# A nanobody against a Gemmata lipoprotein

The surface this nanobody covers, on a lipoprotein from Gemmata sp. JC673, pairs a proline-rich loop with neighbouring strands that expose charged side chains. Nothing here has been tested at the bench: all structures and effects on binding are computed.

Target sequence: MRLRIAFSLALAGALAVAGCGTKGDLAGGQVPVKGKVVGKEGKGVGPLAMRFYPTEPGRSNGTGESAADGTFSAKTSSTVDGLIPGKYKVTLAPLPKPGAAPVPIPAKYADESSSDLIVEVASGKDLTIELK

Starting nanobody: QVQLVESGGGLVQAGGSLRLSCVVSGSIEDVEVEGWYRQAPGKQRELVAAIYKENEPDYVDSVKGRFTISKDNAKKTVYLQMNSLKPEDTADYFCNLFLFFYYFLDVWGQGTQVTVSS

Folding the sequences together gives this model.
Amino acid sequence: MRLRIAFSLALAGALAVAGCGTKGDLAGGQVPVKGKVVGKEGKGVGPLAMRFYPTEPGRSNGTGESAADGTFSAKTSSTVDGLIPGKYKVTLAPLPKPGAAPVPIPAKYADESSSDLIVEVASGKDLTIELK
Amino acid sequence: QVQLVESGGGLVQAGGSLRLSCVVSGSIEDVEVEGWYRQAPGKQRELVAAIYKENEPDYVDSVKGRFTISKDNAKKTVYLQMNSLKPEDTADYFCNLFLFFYYFLDVWGQGTQVTVSS
């Protein structure tokens, strides 16, 4: 008996399992990501560690690093260049530099919960990240 | 749990060369920068050479062209090739790592002494 079964109920339960899978992991479709981090006066800022947190589920986090002149590229992993297109929240942290103090950046950019840097990754689009 | 062991220092005449090694043991993830530091008596420790994750190495001006930092990930070893050594390069040399959470390791090795005589 079709019925009633329990079928509709098994579906509900079982699926929690299917719905709990790891989505968005390792999907192809990364595009090159490059850009520049600049301060209020347009000067490049770096070196910085960069992290890219997707604003929507289904995509992996990204990483990047700006050079002293502010230029950067981003990766999905150590072996996968670029990011899947979409919006990302960016965090920044100063890196040590020989012969200089680490570049000061506003503390709000250091943490995912406080950063307000949002970028949109798209094919053929260079990014500019302006610090306030 | 993480240990850093520096080696390769010694006494050398001015103009000579040394190759320092830093072996990293233990499990470390999310390394942003590997660096060589030095500390002369009575001075603060200074970063003299760095390897960044996505960028070329960088150096203090006083060692550019003479020192070369490199690494071998399979051996978990960071190197510092020091050529054309000068008496002002005399110091204890240390390696350390800068991690994703924006901090150095809490642990430093014993260092390796480099003494450059004139």

Residues are numbered sequentially along each chain, without an antibody numbering scheme. At the start, the binder's Val33, Leu47, Ala50, Tyr52, Phe98 and Phe104 gather around the target loop from Leu95 to Pro98. Its Glu32, Glu54 and Asp58 form salt bridges with the target's Arg51, Lys75 and Lys97, respectively. Each mutant is made from, and compared with, the best design so far, called the incumbent.

## The proline-rich loop and its surroundings

With Tyr52Leu in CDR2 and Phe104Trp in CDR3, predicted affinity falls sharply. The binder's Tyr52 rests against target Pro47, Leu95 and Pro96 and hydrogen-bonds to the backbone of Pro96, a residue that binder Phe104 also touches. Leucine cannot make that bond and tryptophan needs more room, but without a reliable pose for the mutant, neither explanation can be checked.

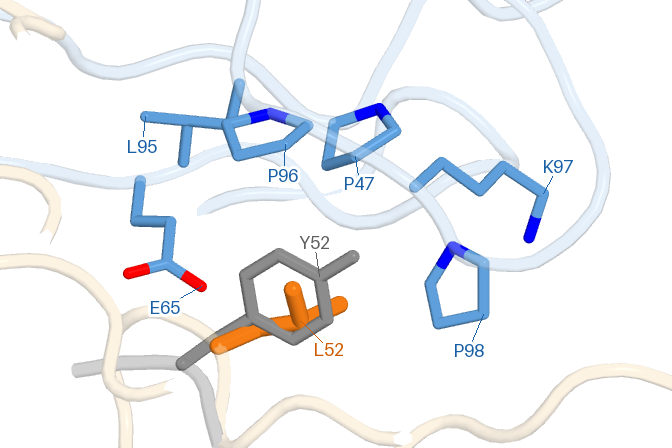
Tyr52Leu overlaid on the earlier pose, with the old side chain gray, the new one orange, and target residues including Pro47, Leu95 and Pro96 blue. The close-ups each come from a single predicted structure, whose polar contacts are dashed; a bond that most other predictions lack is treated as absent in the text.

Asp58Glu in CDR2 with Phe98Tyr in CDR3 is predicted to be tolerated, ranking about level with the incumbent, which stays. The longer acid loses the salt bridge to target Lys97, while the tyrosine adds a hydrogen bond to the backbone of target Pro94. Gains and losses, here and elsewhere, may cancel.

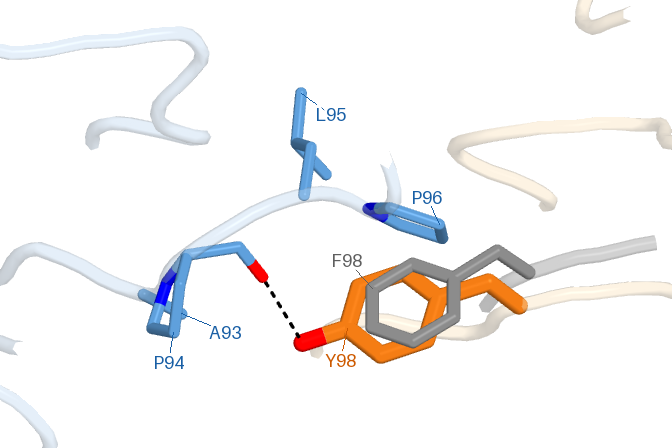
Phe98Tyr beside target residues Ala93 to Pro96.

The mutant carrying Val33Met in CDR1 and Asn55Asp in CDR2 ranks lower. Methionine keeps contact with target Pro96 but loses Leu95, and the binder shifts. Its Asn55 had hydrogen-bonded to target Glu65, whereas aspartate finds no stable partner, plausibly because the two acids repel.

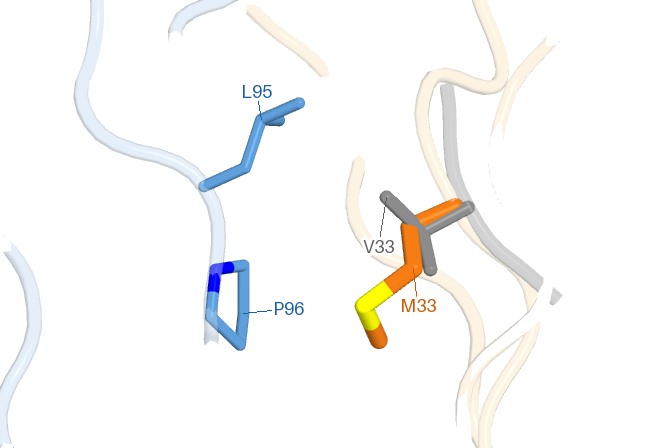
Val33Met with target Leu95 and Pro96.

Pairing Asp58Glu with Phe100Tyr in CDR3 makes predicted binding much weaker. In the incumbent, Phe100 lies against target Arg51 and Asp58 pairs with target Lys97. The mutant cannot be placed with confidence, so contacts do not explain why two conservative swaps cost so much.

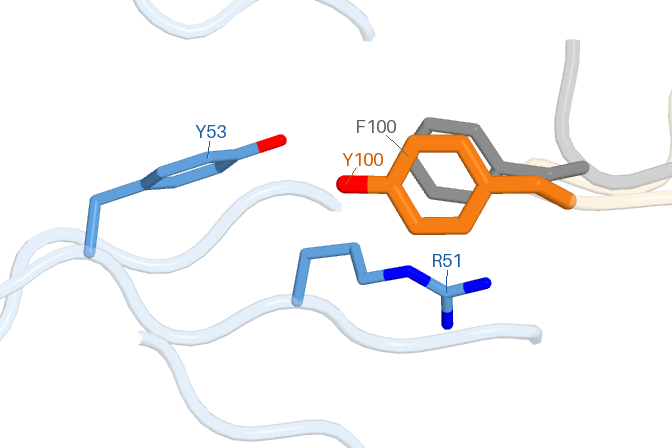
Phe100Tyr superimposed on the earlier pose, near target Arg51 and Tyr53.

Glu32Phe in CDR1 with Phe104Ile scores below the incumbent. The new ring sits against target Ala49 and Leu95 but cannot keep the salt bridge to Arg51, and isoleucine loses hold of target Pro96. Either loss could outweigh the added nonpolar contact.

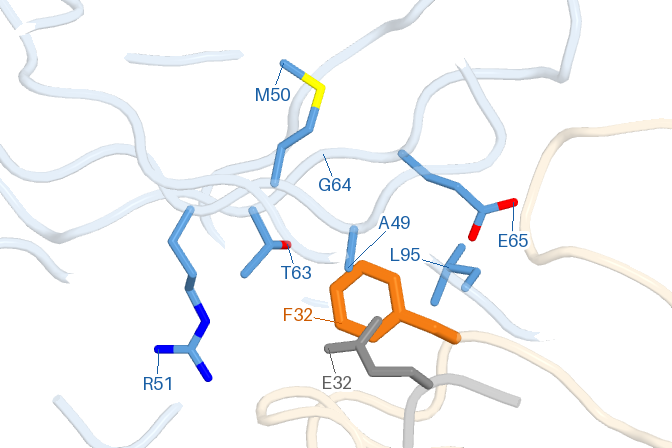
Glu32Phe among target Ala49, Arg51, Glu65 and Leu95.

Asp58Thr combined with Tyr102Val in CDR3 is predicted to be severely damaging. Threonine lacks the charge that pairs with target Lys97, and valine lacks the ring that reaches target Ala93. No dependable pose emerges, so these remain only possible causes.

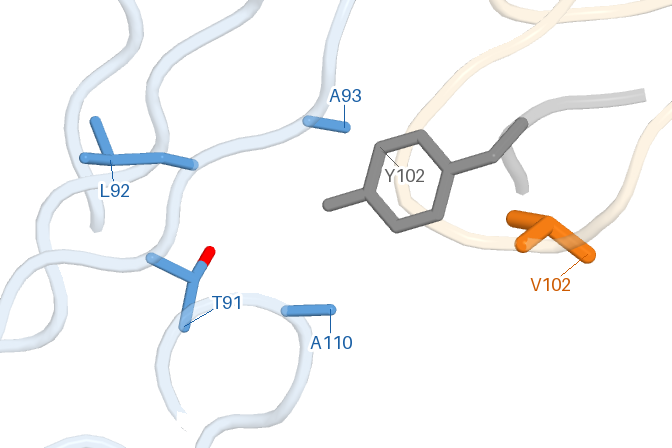
Tyr102Val overlaid on the earlier pose, with target Thr91, Leu92, Ala93 and Ala110.

## CDR2 and the charged strands

When Glu54Asp and Asp58Glu come together in CDR2, the mutant ranks far lower. The binder's Glu54 had contacted target Glu65 and formed a salt bridge with Lys75; aspartate, one carbon shorter, holds neither, and the pose changes. Glu58 keeps the bridge to target Lys97 this time, which suggests that lost reach at binder position 54 is the problem.

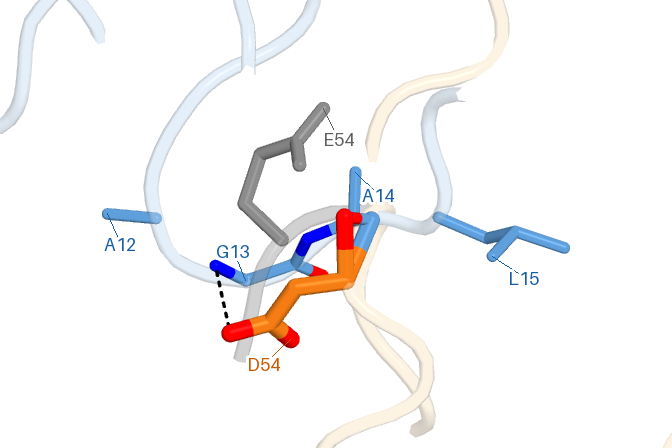
Glu54Asp with the old binder laid onto the new pose, alongside target Ala12 to Leu15.

Predicted affinity falls steeply with Glu54Pro and Asp58Asn. Both salt bridges disappear as the binder moves, although asparagine still touches target Pro98. Proline makes no lasting contact, and its constrained backbone may also distort the CDR2 turn.

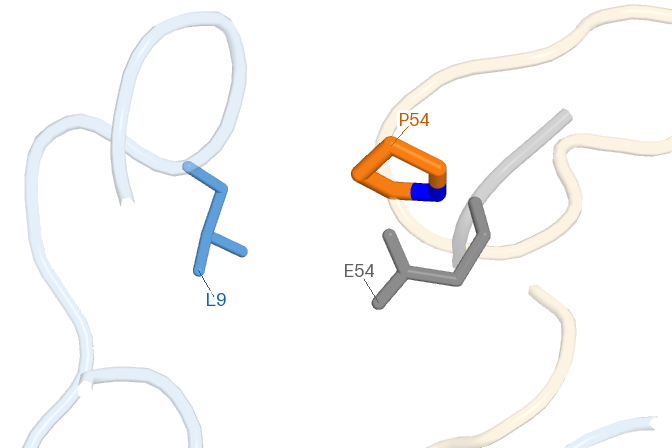
Glu54Pro and target Leu9, with the old binder superimposed on the new pose.

Val33Ile with Glu54Asn scores far below the incumbent. Isoleucine preserves the contacts with target Leu95 and Pro96, but the neutral asparagine loses target Glu65 and Lys75. In the altered pose, binder Tyr52 also slips off target Pro47 and Leu95. The missing glutamate is the likelier cause, though it is not isolated.

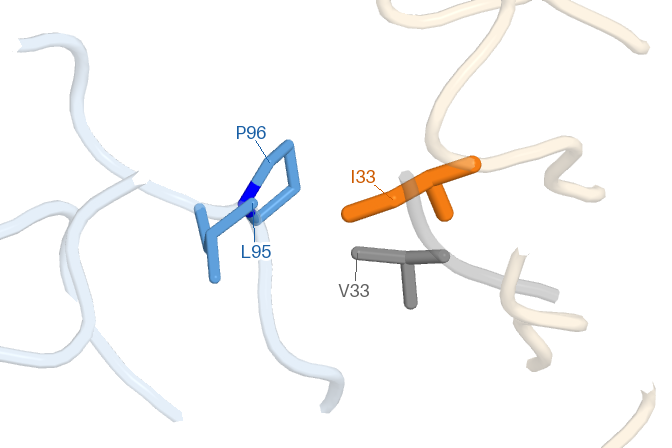
Val33Ile next to target Leu95 and Pro96.

For Glu54Asp with Tyr102Asn, predicted binding is weaker. Neither new side chain engages the target steadily, and as the binder shifts, its Asn55 lets go of target Glu65 and Ala67. Again, negative charge alone seems insufficient at binder position 54.

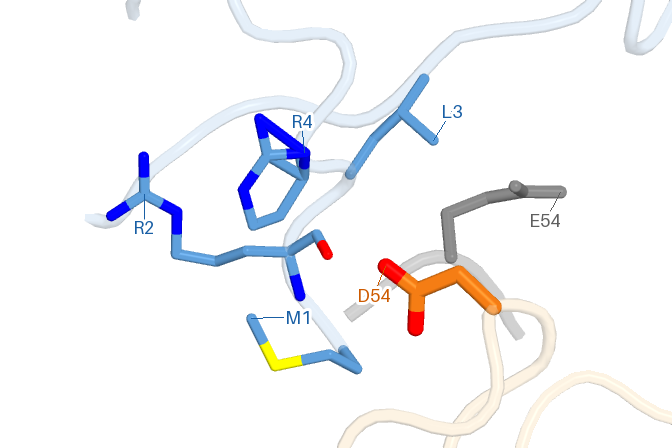
Glu54Asp with the old binder laid onto the new pose, alongside target Met1 to Arg4.

## Around the edges of the CDRs

Glu56Ser in CDR2 with Tyr102Gly ranks higher, and this mutant becomes the incumbent. Binder position 56 has no steady contact before or after, and glycine gives up the contact with target Ala93. Meanwhile, binder Asn55 gains backbone-mediated hydrogen bonds with target Glu65 and Ser66. A less acidic CDR2 or a more flexible CDR3 might help, but contacts at the swapped positions do not explain the gain.

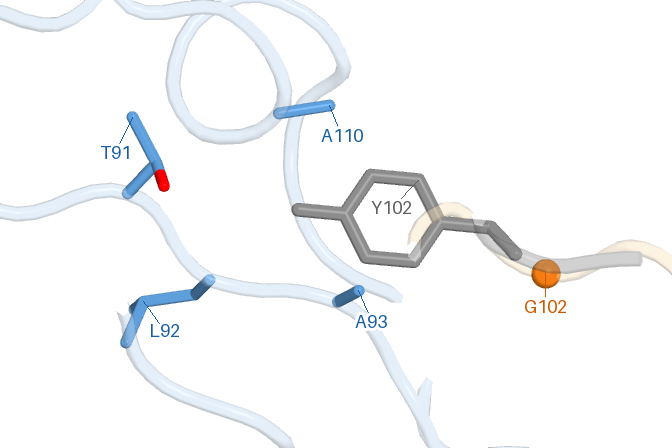
Tyr102Gly near target Thr91, Leu92, Ala93 and Ala110.

Adding Val33Leu and the CDR2 swap Tyr59Asp is predicted to be highly damaging. Leucine, like methionine earlier, retains target Pro96 but loses Leu95. Binder position 59 only grazes target Pro98 with either side chain, and binder Asn55 loses its backbone bond to target Glu65. These modest changes hardly account for so large a drop.

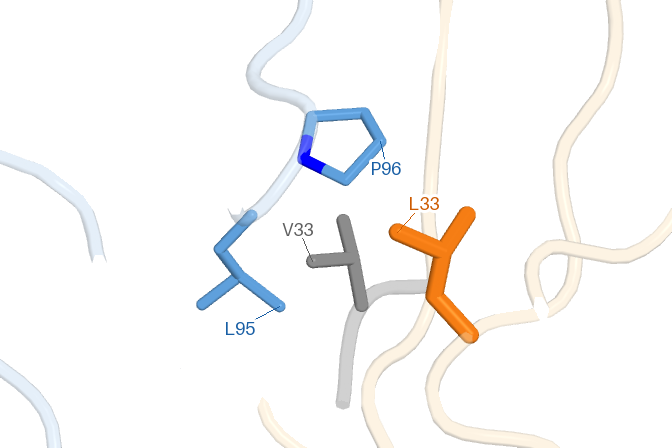
Val33Leu beside target Leu95 and Pro96.

The CDR2 pair Lys53Asn and Asp58Glu ranks much lower. Asparagine keeps the backbone hydrogen bond to target Glu65, but glutamate misses the salt bridge to target Lys97. The binder moves, and its Asn55 loses its bonds to target Glu65. Removing a positive charge near that acid may contribute.

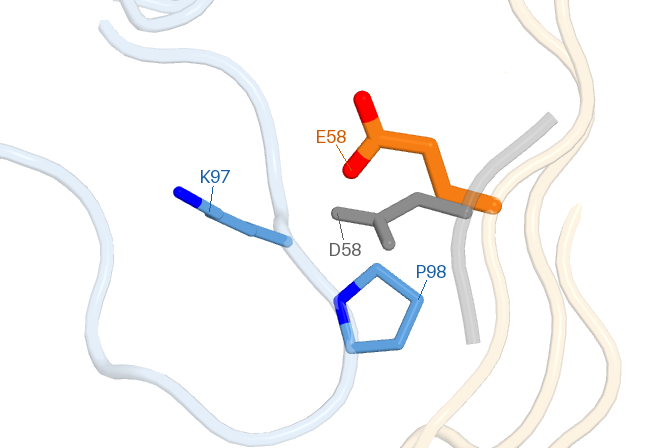
Asp58Glu with target Lys97 and Pro98.

Glu32Tyr and Asn55Leu together leave predicted binding far weaker. Tyrosine merely brushes target Arg51, where glutamate had formed a salt bridge. Leucine's side chain cannot hydrogen-bond to target Glu65 or Ser66, and in a changed pose it settles against Ala49 and Thr63, apparently a poor exchange.

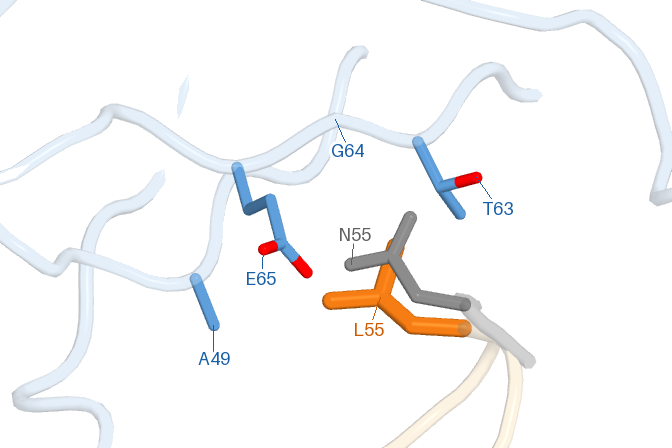
Asn55Leu near target Ala49, Thr63 and Glu65, with the old binder laid onto the new pose.

## Target Arg51 and the flanking loops

With Asp30Asn in CDR1 and Phe100Tyr, predicted affinity rises, and both swaps are carried forward. Asparagine only skims target Arg51, while tyrosine stays against it and adds a hydrogen bond to target Thr91. The pose shifts: binder Gly102 bonds backbone to backbone with target Glu112, and binder Tyr103 meets target Asp111. The new hydroxyl may anchor this arrangement, but Phe100Tyr also appeared in a far weaker mutant alongside Asp58Glu, so any benefit seems to depend on context.

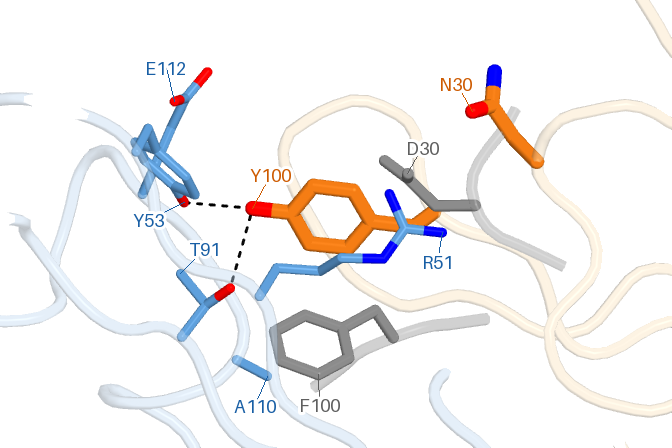
Phe100Tyr and Asp30Asn near target Arg51, Tyr53, Thr91 and Glu112, with the old binder laid onto the new pose.

Glu32Val with Tyr103Lys in CDR3 is predicted to be advantageous, giving a new incumbent. Valine lightly touches target Ala49, Arg51 and Leu95, giving up the salt bridge but also removing a negative charge close to target Glu65. Lysine takes over the contact with target Asp111, and binder Lys53 now rests against target Glu65. Better charge matching is a plausible reason for the gain.

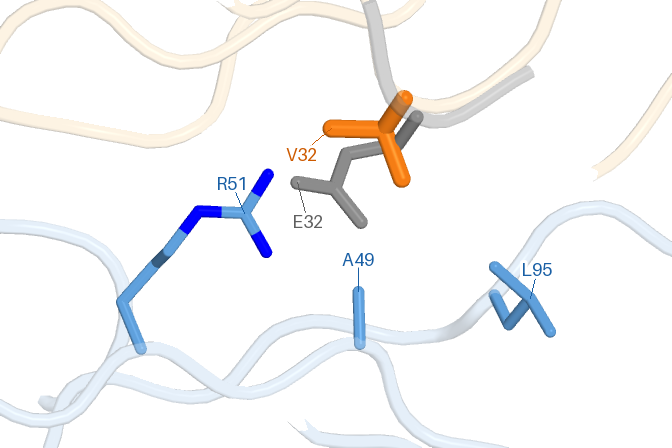
Glu32Val among target Ala49, Arg51 and Leu95.

The mutant with Val33Pro and Tyr52Phe scores far below the incumbent. Phenylalanine lacks the hydroxyl that bonds to the backbone of target Pro96, and proline may reshape CDR1 where valine lightly touched target Leu95 and Pro96. The modelled placement is too uncertain to distinguish these explanations.

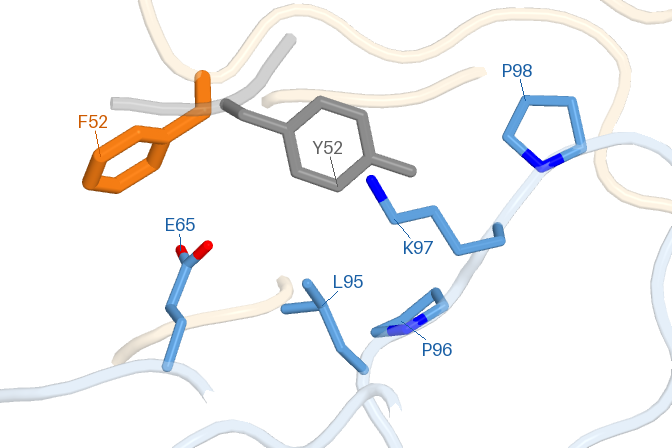
Tyr52Phe overlaid on the earlier pose, with target Glu65 and Leu95 to Pro98.

## The interface as a whole

The best design carries Asp30Asn, Glu32Val, Glu56Ser, Phe100Tyr, Tyr102Gly and Tyr103Lys. It ranks far higher than the start, and its interface is predicted with confidence.

Final nanobody: QVQLVESGGGLVQAGGSLRLSCVVSGSIENVVVEGWYRQAPGKQRELVAAIYKENSPDYVDSVKGRFTISKDNAKKTVYLQMNSLKPEDTADYFCNLFLYFGKFLDVWGQGTQVTVSS

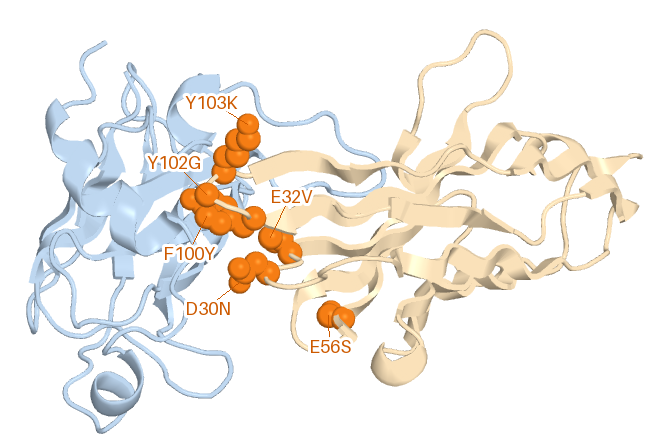
The final complex, with the target pale blue, the binder pale orange and side chains that differ from the start as orange spheres.

Because the swaps all come in pairs, preferences at single positions are inferences. At the target's proline-rich loop, the predictions favor a largely nonpolar cradle of binder Leu47, Ala50, Tyr52 and Phe98, with the tyrosine hydroxyl bonded to the backbone of target Pro96. They also favor a long acid at binder position 54 to reach target Lys75, and lysine at 53 beside target Glu65.

In CDR3, they favor tyrosine at 100, which ends up against target Arg51 and hydrogen-bonded to Tyr53, Thr91 and Glu112. Glycine at binder position 102 and lysine at 103 suit the acidic target loop bearing Asp111 and Glu112. Binder Phe104, which starts beside target Pro96, finishes with broad contact across target Ala49 to Arg51, Thr91 to Ala93 and Ala110, arguing for keeping that ring. Binder position 32 can do without its salt bridge: small valine appears in an improved mutant, whereas aromatic rings appear only in lower-ranked ones.

The predictions argue against shortening or neutralizing the binder's Glu54, removing the hydroxyl from its Tyr52, or replacing its Val33 or Asn55, and they show no gain from changing its Asp58. What they favor is a binder that keeps its hold on the proline-rich loop and Lys75 of the target while CDR3 adds aromatic packing and hydrogen bonds alongside.